User: What are the target and the starting design, and how do they sit together?

The target is the ribonuclease VapC from Pseudomonadota: MKYLLDTNAISHALKFPAGPVGRRLFEEDADALCTSIVVVAELRFGYMRRGSERLKRDVETLVGSLDILPWESPAEWKYAELRLALERAGTPIGQMDMLIAAHALALDAVVVTANEREFAQVPGLKVENWERD

The starting design is a 91-residue minibinder: EEEEEEEEEEEEDDEEDEIYDLILDLMAEFRELQKVPKGSEEAKKLIKEIKELIEQILELLKKNGGGDDDENKEIFEILKVAKEKVKKYKK

Modelled complex:
């Protein structure tokens, strides 16, 4: 089972390293954990916008300890399919969320996120929220 | 808008923040340990650093009054997992 960590899951672990997300990160085998280059882009934008050297250090420490996977084929096929399905269903989600969902589908990975409602709308996507016990 | 800024203003240099930074370092060091060959000089160095981080966290927990609140329990659980992982990696 491979877990792809979304931006808010990583942010929670940064704020609460001993909390439920941080604990799961520690307990899971390293080869079971990854994140998307798209997620890392969001995290880097976040600390650049804030201008916080502490946040920069924390982000780079945690993401540097994960497998940062490139967004590549077949994610573009999954993206086109899920975007069309969401439009036809009238249930749009954020554009970055679509990229992350496509990445997880291409990897057959579970998205780890606090934003369950958004990701649950994507057909075939496995979703877990590690902030809940 | 993000409000962690005011908690960390000029007087927030408490031991809780220091412990959290050490836990993040510990996670990163375990990740690096998994990337290097077992028994290598790199692995031995990382194991030593991991043990030092665990001891630093334990010393800070002692200063915080011995770990009877919920947050200290979570930290002790992470340390327990870390110690078990070190045992597995030594062999």

Model: The binder uses its first and third helices. Its Leu26, Met27, Phe30, Ile78, Val81, Ala82 and Lys85 gather around the target's Phe26, while its Tyr20, Ile23 and Leu24 lie against the target's Pro17. All structures here, and every gain, loss or tie, are computed estimates rather than measurements. Each step is compared with the baseline, the best design so far.

User: The binder's Asp25 only grazes the target's Thr61. What does Asp25Asn do?

Model: It is predicted to be neutral, so the baseline stays. Asn grazes Thr61 too, and the charge seems to matter little here.

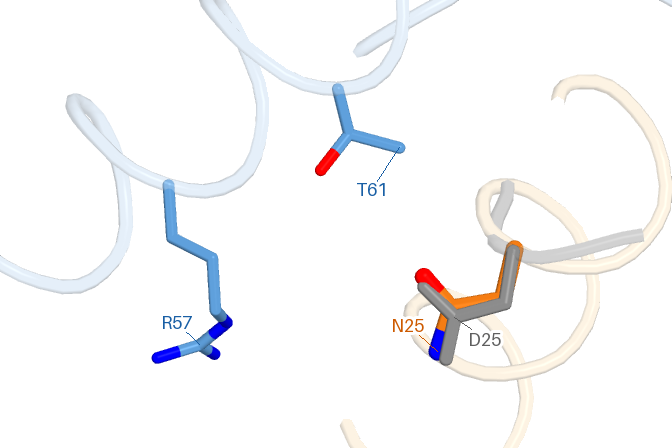
Asp25Asn near Arg57 and Thr61, with the old side chain gray, the new one orange and target residues blue. Dashes in these pictures mark polar contacts in a single prediction; the text follows the consensus of the predictions, so the two can differ.

User: And Glu74Ser, where the glutamate rests on the target's Ala18?

Model: The design ranks about the same and is not kept. Ser still touches Ala18 and hydrogen-bonds to the target's Arg23, with no evident benefit.

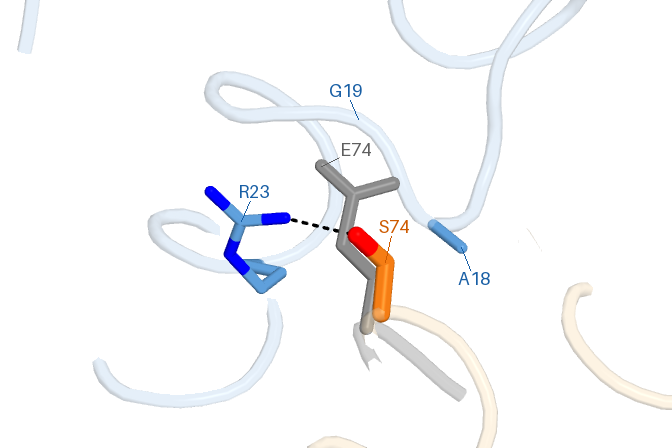
Glu74Ser with the target's Ala18, Gly19 and Arg23.

User: Next come Leu24Pro and Glu32Lys together. Leu24 contacts the target's Leu14, Pro17 and Asp58, while Glu32 has no stable partner.

Model: The pair ranks lower and is dropped. No reliable bound arrangement emerges. Proline probably disturbs the first helix, though the replacements are not separated.

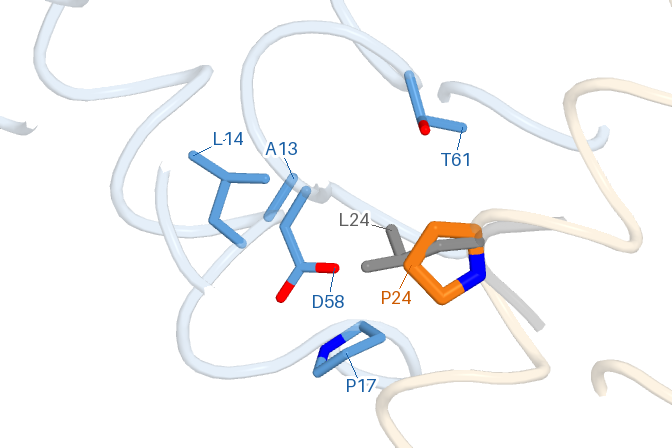
Leu24Pro near the target's Leu14, Pro17, Asp58 and Thr61.

User: What about Ala28Tyr with Arg31Lys? Ala28 skims the target's Thr61 and Ser65. Arg31 touches its Ala30 and Ser65, hydrogen-bonding to the serine's backbone.

Model: This step comes out ahead in the prediction and becomes the baseline. Tyr28 lies against the target's Thr61 and Gly64, and Lys31 keeps Ser65 while forming a salt bridge with its Asp67. The binder's Ile23 also reaches the target's Phe26, and Leu24 trades Leu14 for Leu62. Added surface and charge pairing could each help.

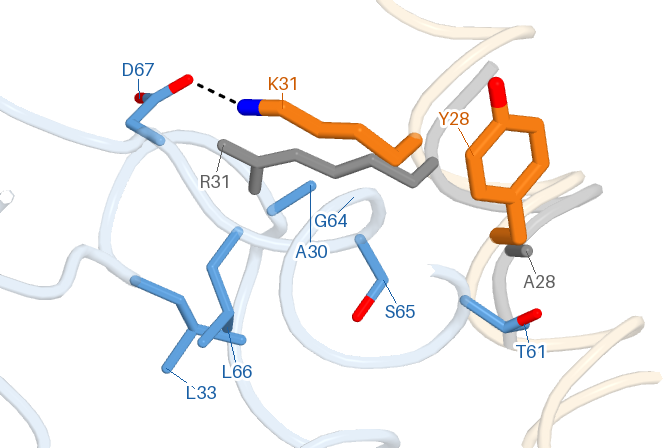
Ala28Tyr and Arg31Lys with the target's Thr61, Gly64, Ser65 and Asp67.

User: Ile78 sits against the target's Ala18, Arg23 and Phe26. How does Ile78Val fare?

Model: Computed binding hardly moves, and Ile stays. Val reaches the same residues, so the extra carbon appears dispensable.

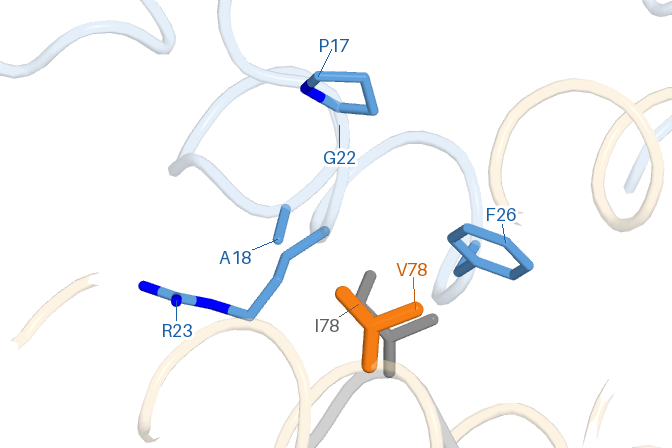
Ile78Val with the target's Ala18, Arg23 and Phe26.

User: Take Lys31Val with Ile75Arg. Lys31 meets the target's Ser65 and Asp67, and Ile75 brushes its Ala18.

Model: Computed binding goes down sharply, and both are discarded. Val31 keeps Ser65 but cannot form the salt bridge, Arg75 rests on Ala18, and the binder's Ile23 leaves the target's Phe26. The lost charge pair is a plausible cause, but Arg75 may contribute.

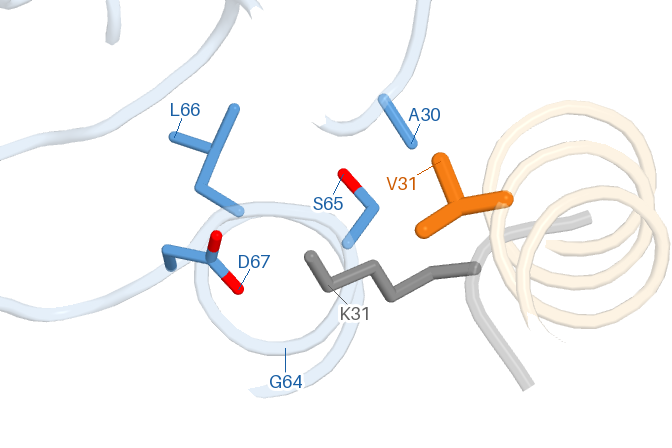
Lys31Val near the target's Ser65 and Asp67.

User: The binder's Leu26 leans on the target's Phe26. What happens with Leu26Pro?

Model: It ranks far worse and is rejected. The model finds no dependable placement. Proline lacks the backbone NH that a helix uses for hydrogen bonding, so it likely distorts this central stretch.

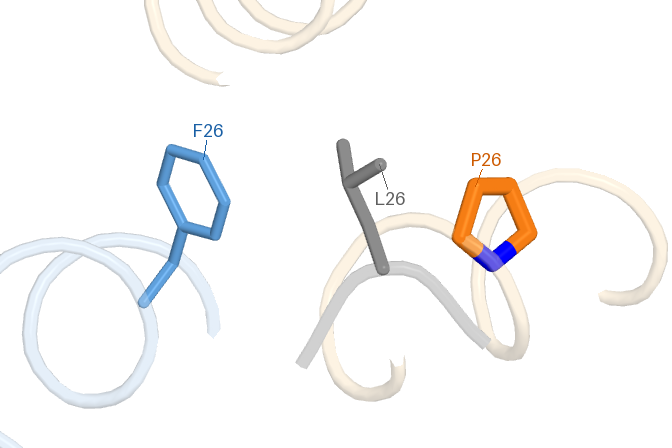
Leu26Pro beside the target's Phe26.

User: And Val81Ile? In the baseline, the valine touches the target's Phe26 and Glu27.

Model: That replacement is predicted to be beneficial and is carried forward. Ile keeps both contacts and adds the target's Arg23, probably filling spare room with its extra carbon.

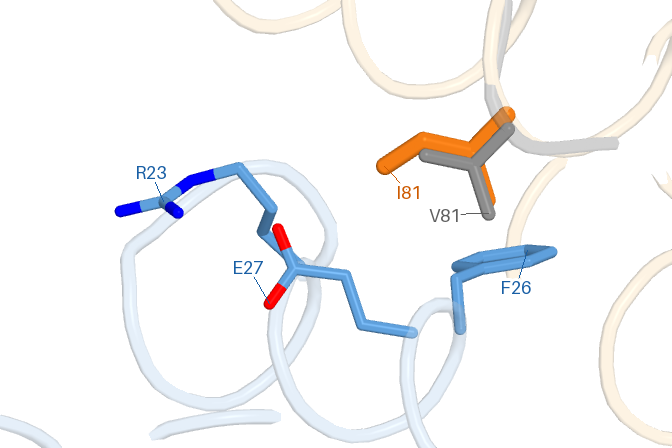
Val81Ile with the target's Arg23, Phe26 and Glu27.

User: Leu24 now lies against the target's Pro17, Asp58 and Leu62. What does Leu24Ile give?

Model: A tie in the prediction, so Leu remains. Ile keeps those neighbors and adds the target's Thr61. Either hydrophobic shape seems to fit.

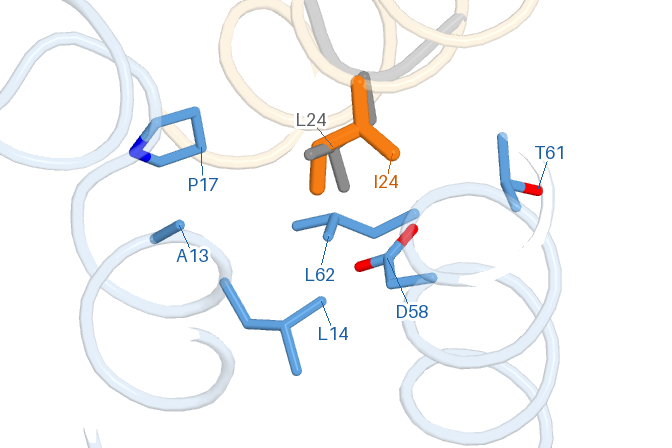
Leu24Ile among the target's Pro17, Asp58, Thr61 and Leu62.

User: What about Leu24Arg, starting from those same leucine contacts?

Model: It comes out far behind in the prediction and is set aside. Arg forms a salt bridge with the target's Asp58 and a hydrogen bond to its Leu14 backbone, but loses Pro17 and Leu62. The polar bonds apparently cannot repay the lost nonpolar packing.

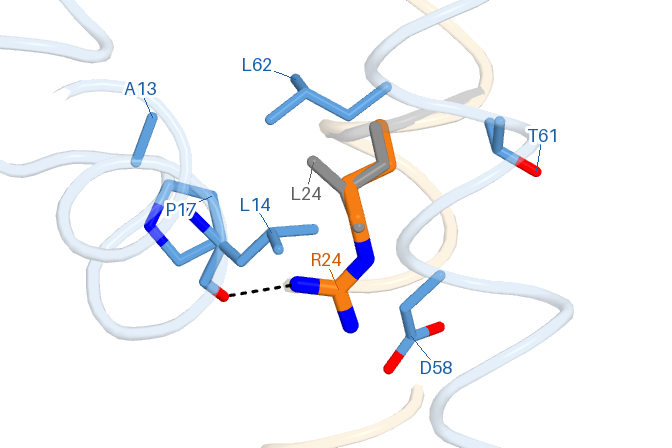
Leu24Arg among the target's Leu14, Pro17, Asp58 and Leu62.

User: Consider Asp21Gln with Ile81Met. Asp21 pairs with the target's Arg54, touches its Arg57 and sits near its like-charged Asp58. Ile81 contacts Arg23, Phe26 and Glu27 on the target.

Model: The ranking is essentially unchanged, and neither is adopted. Gln21 gives up both the salt bridge and the repulsion while hydrogen-bonding to Arg57, and Met81 loses Glu27. The effects may be small or may cancel.

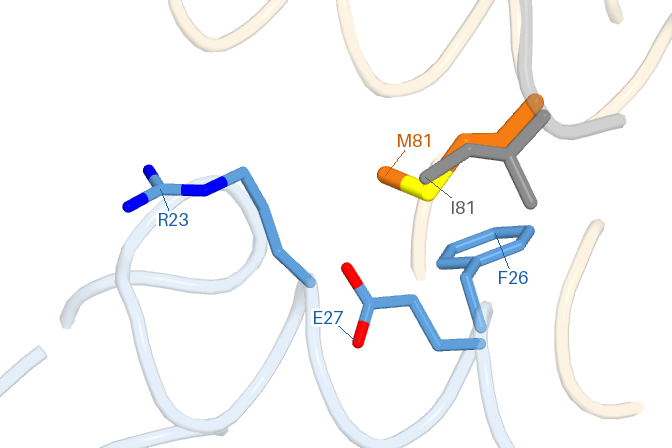
Ile81Met with the target's Arg23, Phe26 and Glu27.

User: Back at Glu74, which rests on the target's Ala18, what does Glu74Asp do?

Model: The predicted effect is neutral, leaving Glu in place. Asp keeps Ala18 and forms a salt bridge with the target's Arg23. As with Ser, the new bond may gain little because water competes for it.

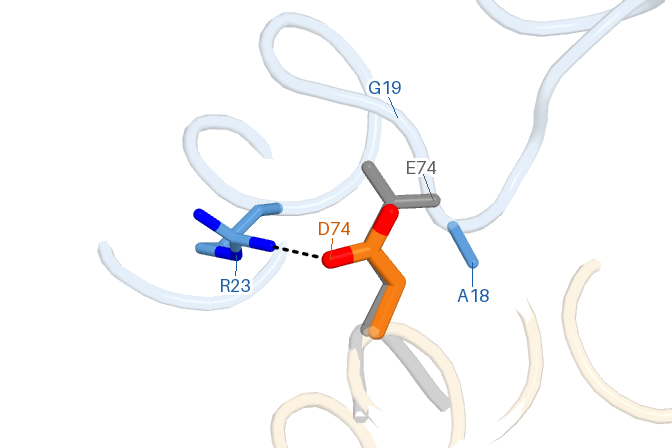
Glu74Asp with the target's Ala18 and Arg23.

User: Gln34 touches the target's Ala30 and Asp31, hydrogen-bonding to the aspartate's side chain and backbone. How does Gln34Ala fare?

Model: It ranks higher and joins the baseline. Ala makes only glancing contact with either residue, so the contacts don't explain the gain. Alanine's preference for helices, or the cost of immobilizing a flexible glutamine, might.

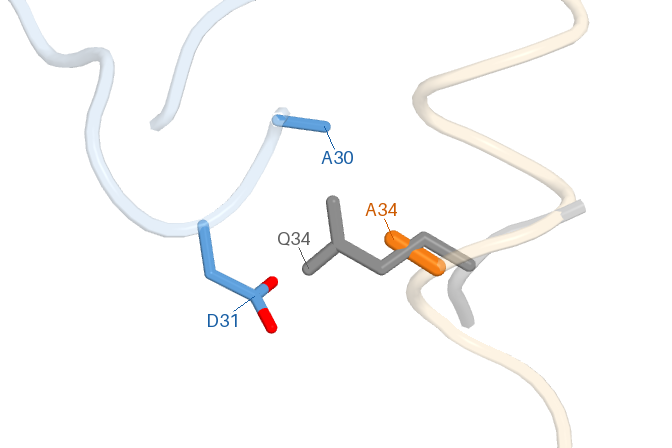
Gln34Ala beside the target's Ala30 and Asp31.

User: Lys85 now hydrogen-bonds to the backbone of the target's Phe26 and Glu28. And Lys85Met?

Model: This is predicted to be deleterious, so Lys stays. Met touches Phe26 but cannot donate those bonds. The binder's Lys31 shifts to that backbone region and abandons the target's Asp67. This suggests that backbone oxygens at the end of the target's helix favor a positive donor.

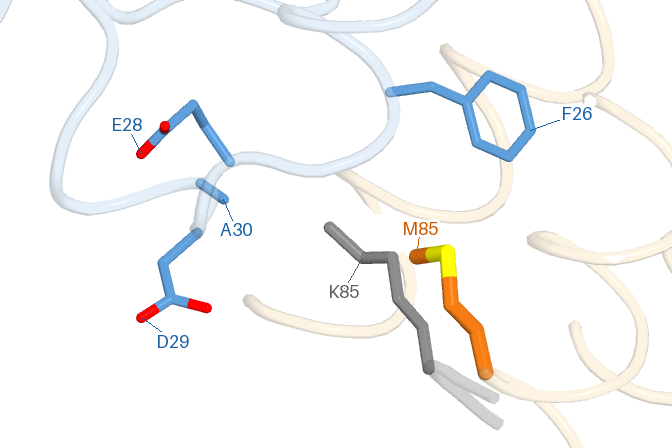
Lys85Met near the target's Phe26, Glu28 and Asp29.

User: What about Tyr20Ile with Ile78Leu? Tyr20 lies on the target's Pro17, and Ile78 on its Ala18, Arg23 and Phe26.

Model: Together they rank much lower and are dropped. Both new residues keep the same partners, although the binder's Leu24 loses Pro17. Altered branching may shift the fit, but neither replacement can be singled out.

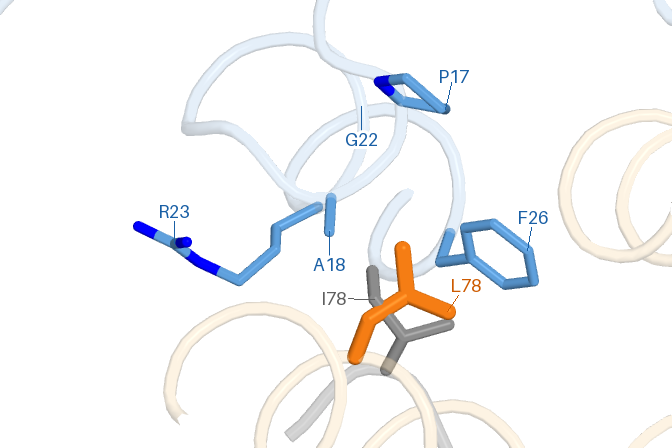
Ile78Leu with the target's Ala18, Arg23 and Phe26.

User: Leu24 still meets the target's Pro17, Asp58 and Leu62. What does Leu24Ile do on the present baseline?

Model: Again it ranks about level and is not kept. Ile adds the target's Thr61, and the binder's Met27 reaches Leu62, so more contacts need not mean better predicted binding.

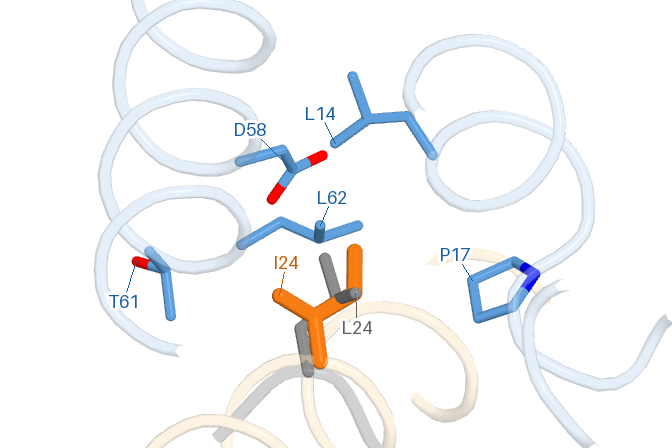
Leu24Ile among the target's Pro17, Asp58, Thr61 and Leu62.

User: And Leu24Asp with Lys85Glu? The leucine has those same neighbors, and the lysine bonds to the target's Phe26 and Glu28 backbone.

Model: Computed binding goes down steeply, and the pair is rejected. There is no trustworthy bound structure to inspect. Asp24 would put negative charge into a largely nonpolar patch beside the target's Asp58, and Glu85 would face backbone oxygens. Either could be responsible.

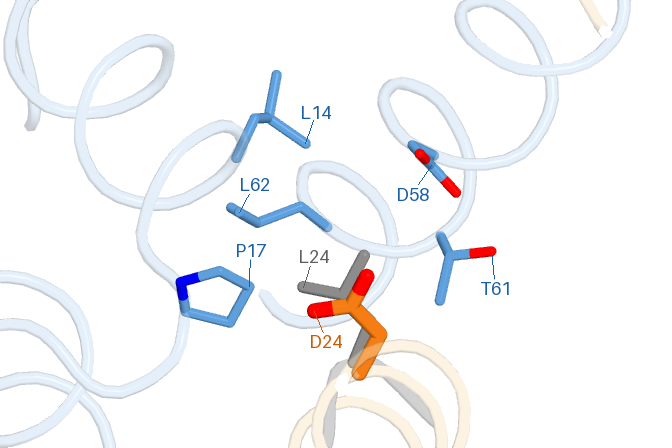
Leu24Asp, laid onto the earlier design's pose, near the target's Pro17, Asp58 and Leu62.

User: Tyr20 rests on the target's Pro17. What comes of Tyr20Asn?

Model: The prediction shows no real change, and Tyr stays. Asn also touches Pro17, so the ring seems unnecessary. That casts some suspicion on Ile78Leu in the earlier pair, although Ile at position 20 could behave differently from Asn.

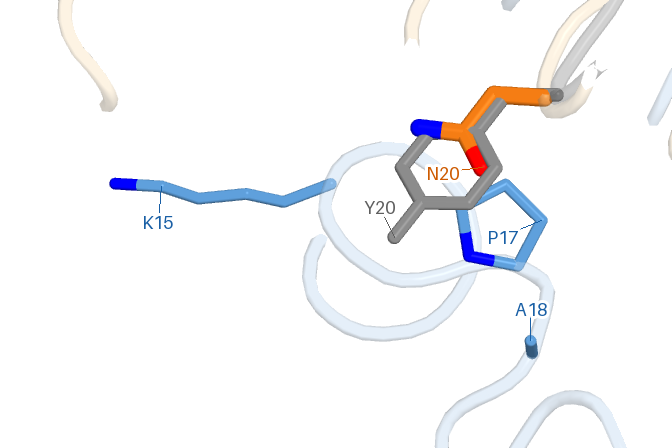
Tyr20Asn near the target's Lys15, Pro17 and Ala18.

User: Which design is best overall?

Model: The one carrying Ala28Tyr, Arg31Lys, Val81Ile and Gln34Ala. It ranks far better than the start, and its interface is predicted with confidence.

Its sequence is: EEEEEEEEEEEEDDEEDEIYDLILDLMYEFKELAKVPKGSEEAKKLIKEIKELIEQILELLKKNGGGDDDENKEIFEILKIAKEKVKKYKK

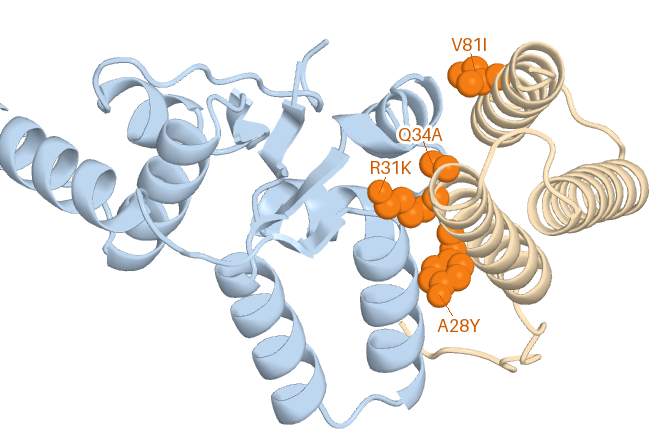
The whole final complex, with the target pale blue, the binder pale orange and side chains that differ from the start as orange spheres.

User: So what does this target want from a binder?

Model: The predictions favor nonpolar side chains around the target's Phe26, supplied by the binder's Ile23, Leu26, Met27, Phe30, Ile78 and Ile81. Position 81 prefers Ile to Val, while 78 accepts either. Position 24 suits Leu or Ile, lying between the target's Pro17 and Leu62.

Around that core, they favor Lys85 for the target's backbone oxygens, a small Ala34, and the combination of Tyr28 over the target's Thr61 and Gly64 with Lys31 beside its Asp67. Binder positions 25 and 74 tolerate the polar replacements tried, and 20 accepts Asn.

They argue against proline within the first helix, charge at position 24 and removing the lysine at 85, with caution over Val31 and Leu78, each seen only in a pair. An added hydrogen bond or salt bridge does not by itself promise better computed binding, especially when it displaces hydrophobic packing.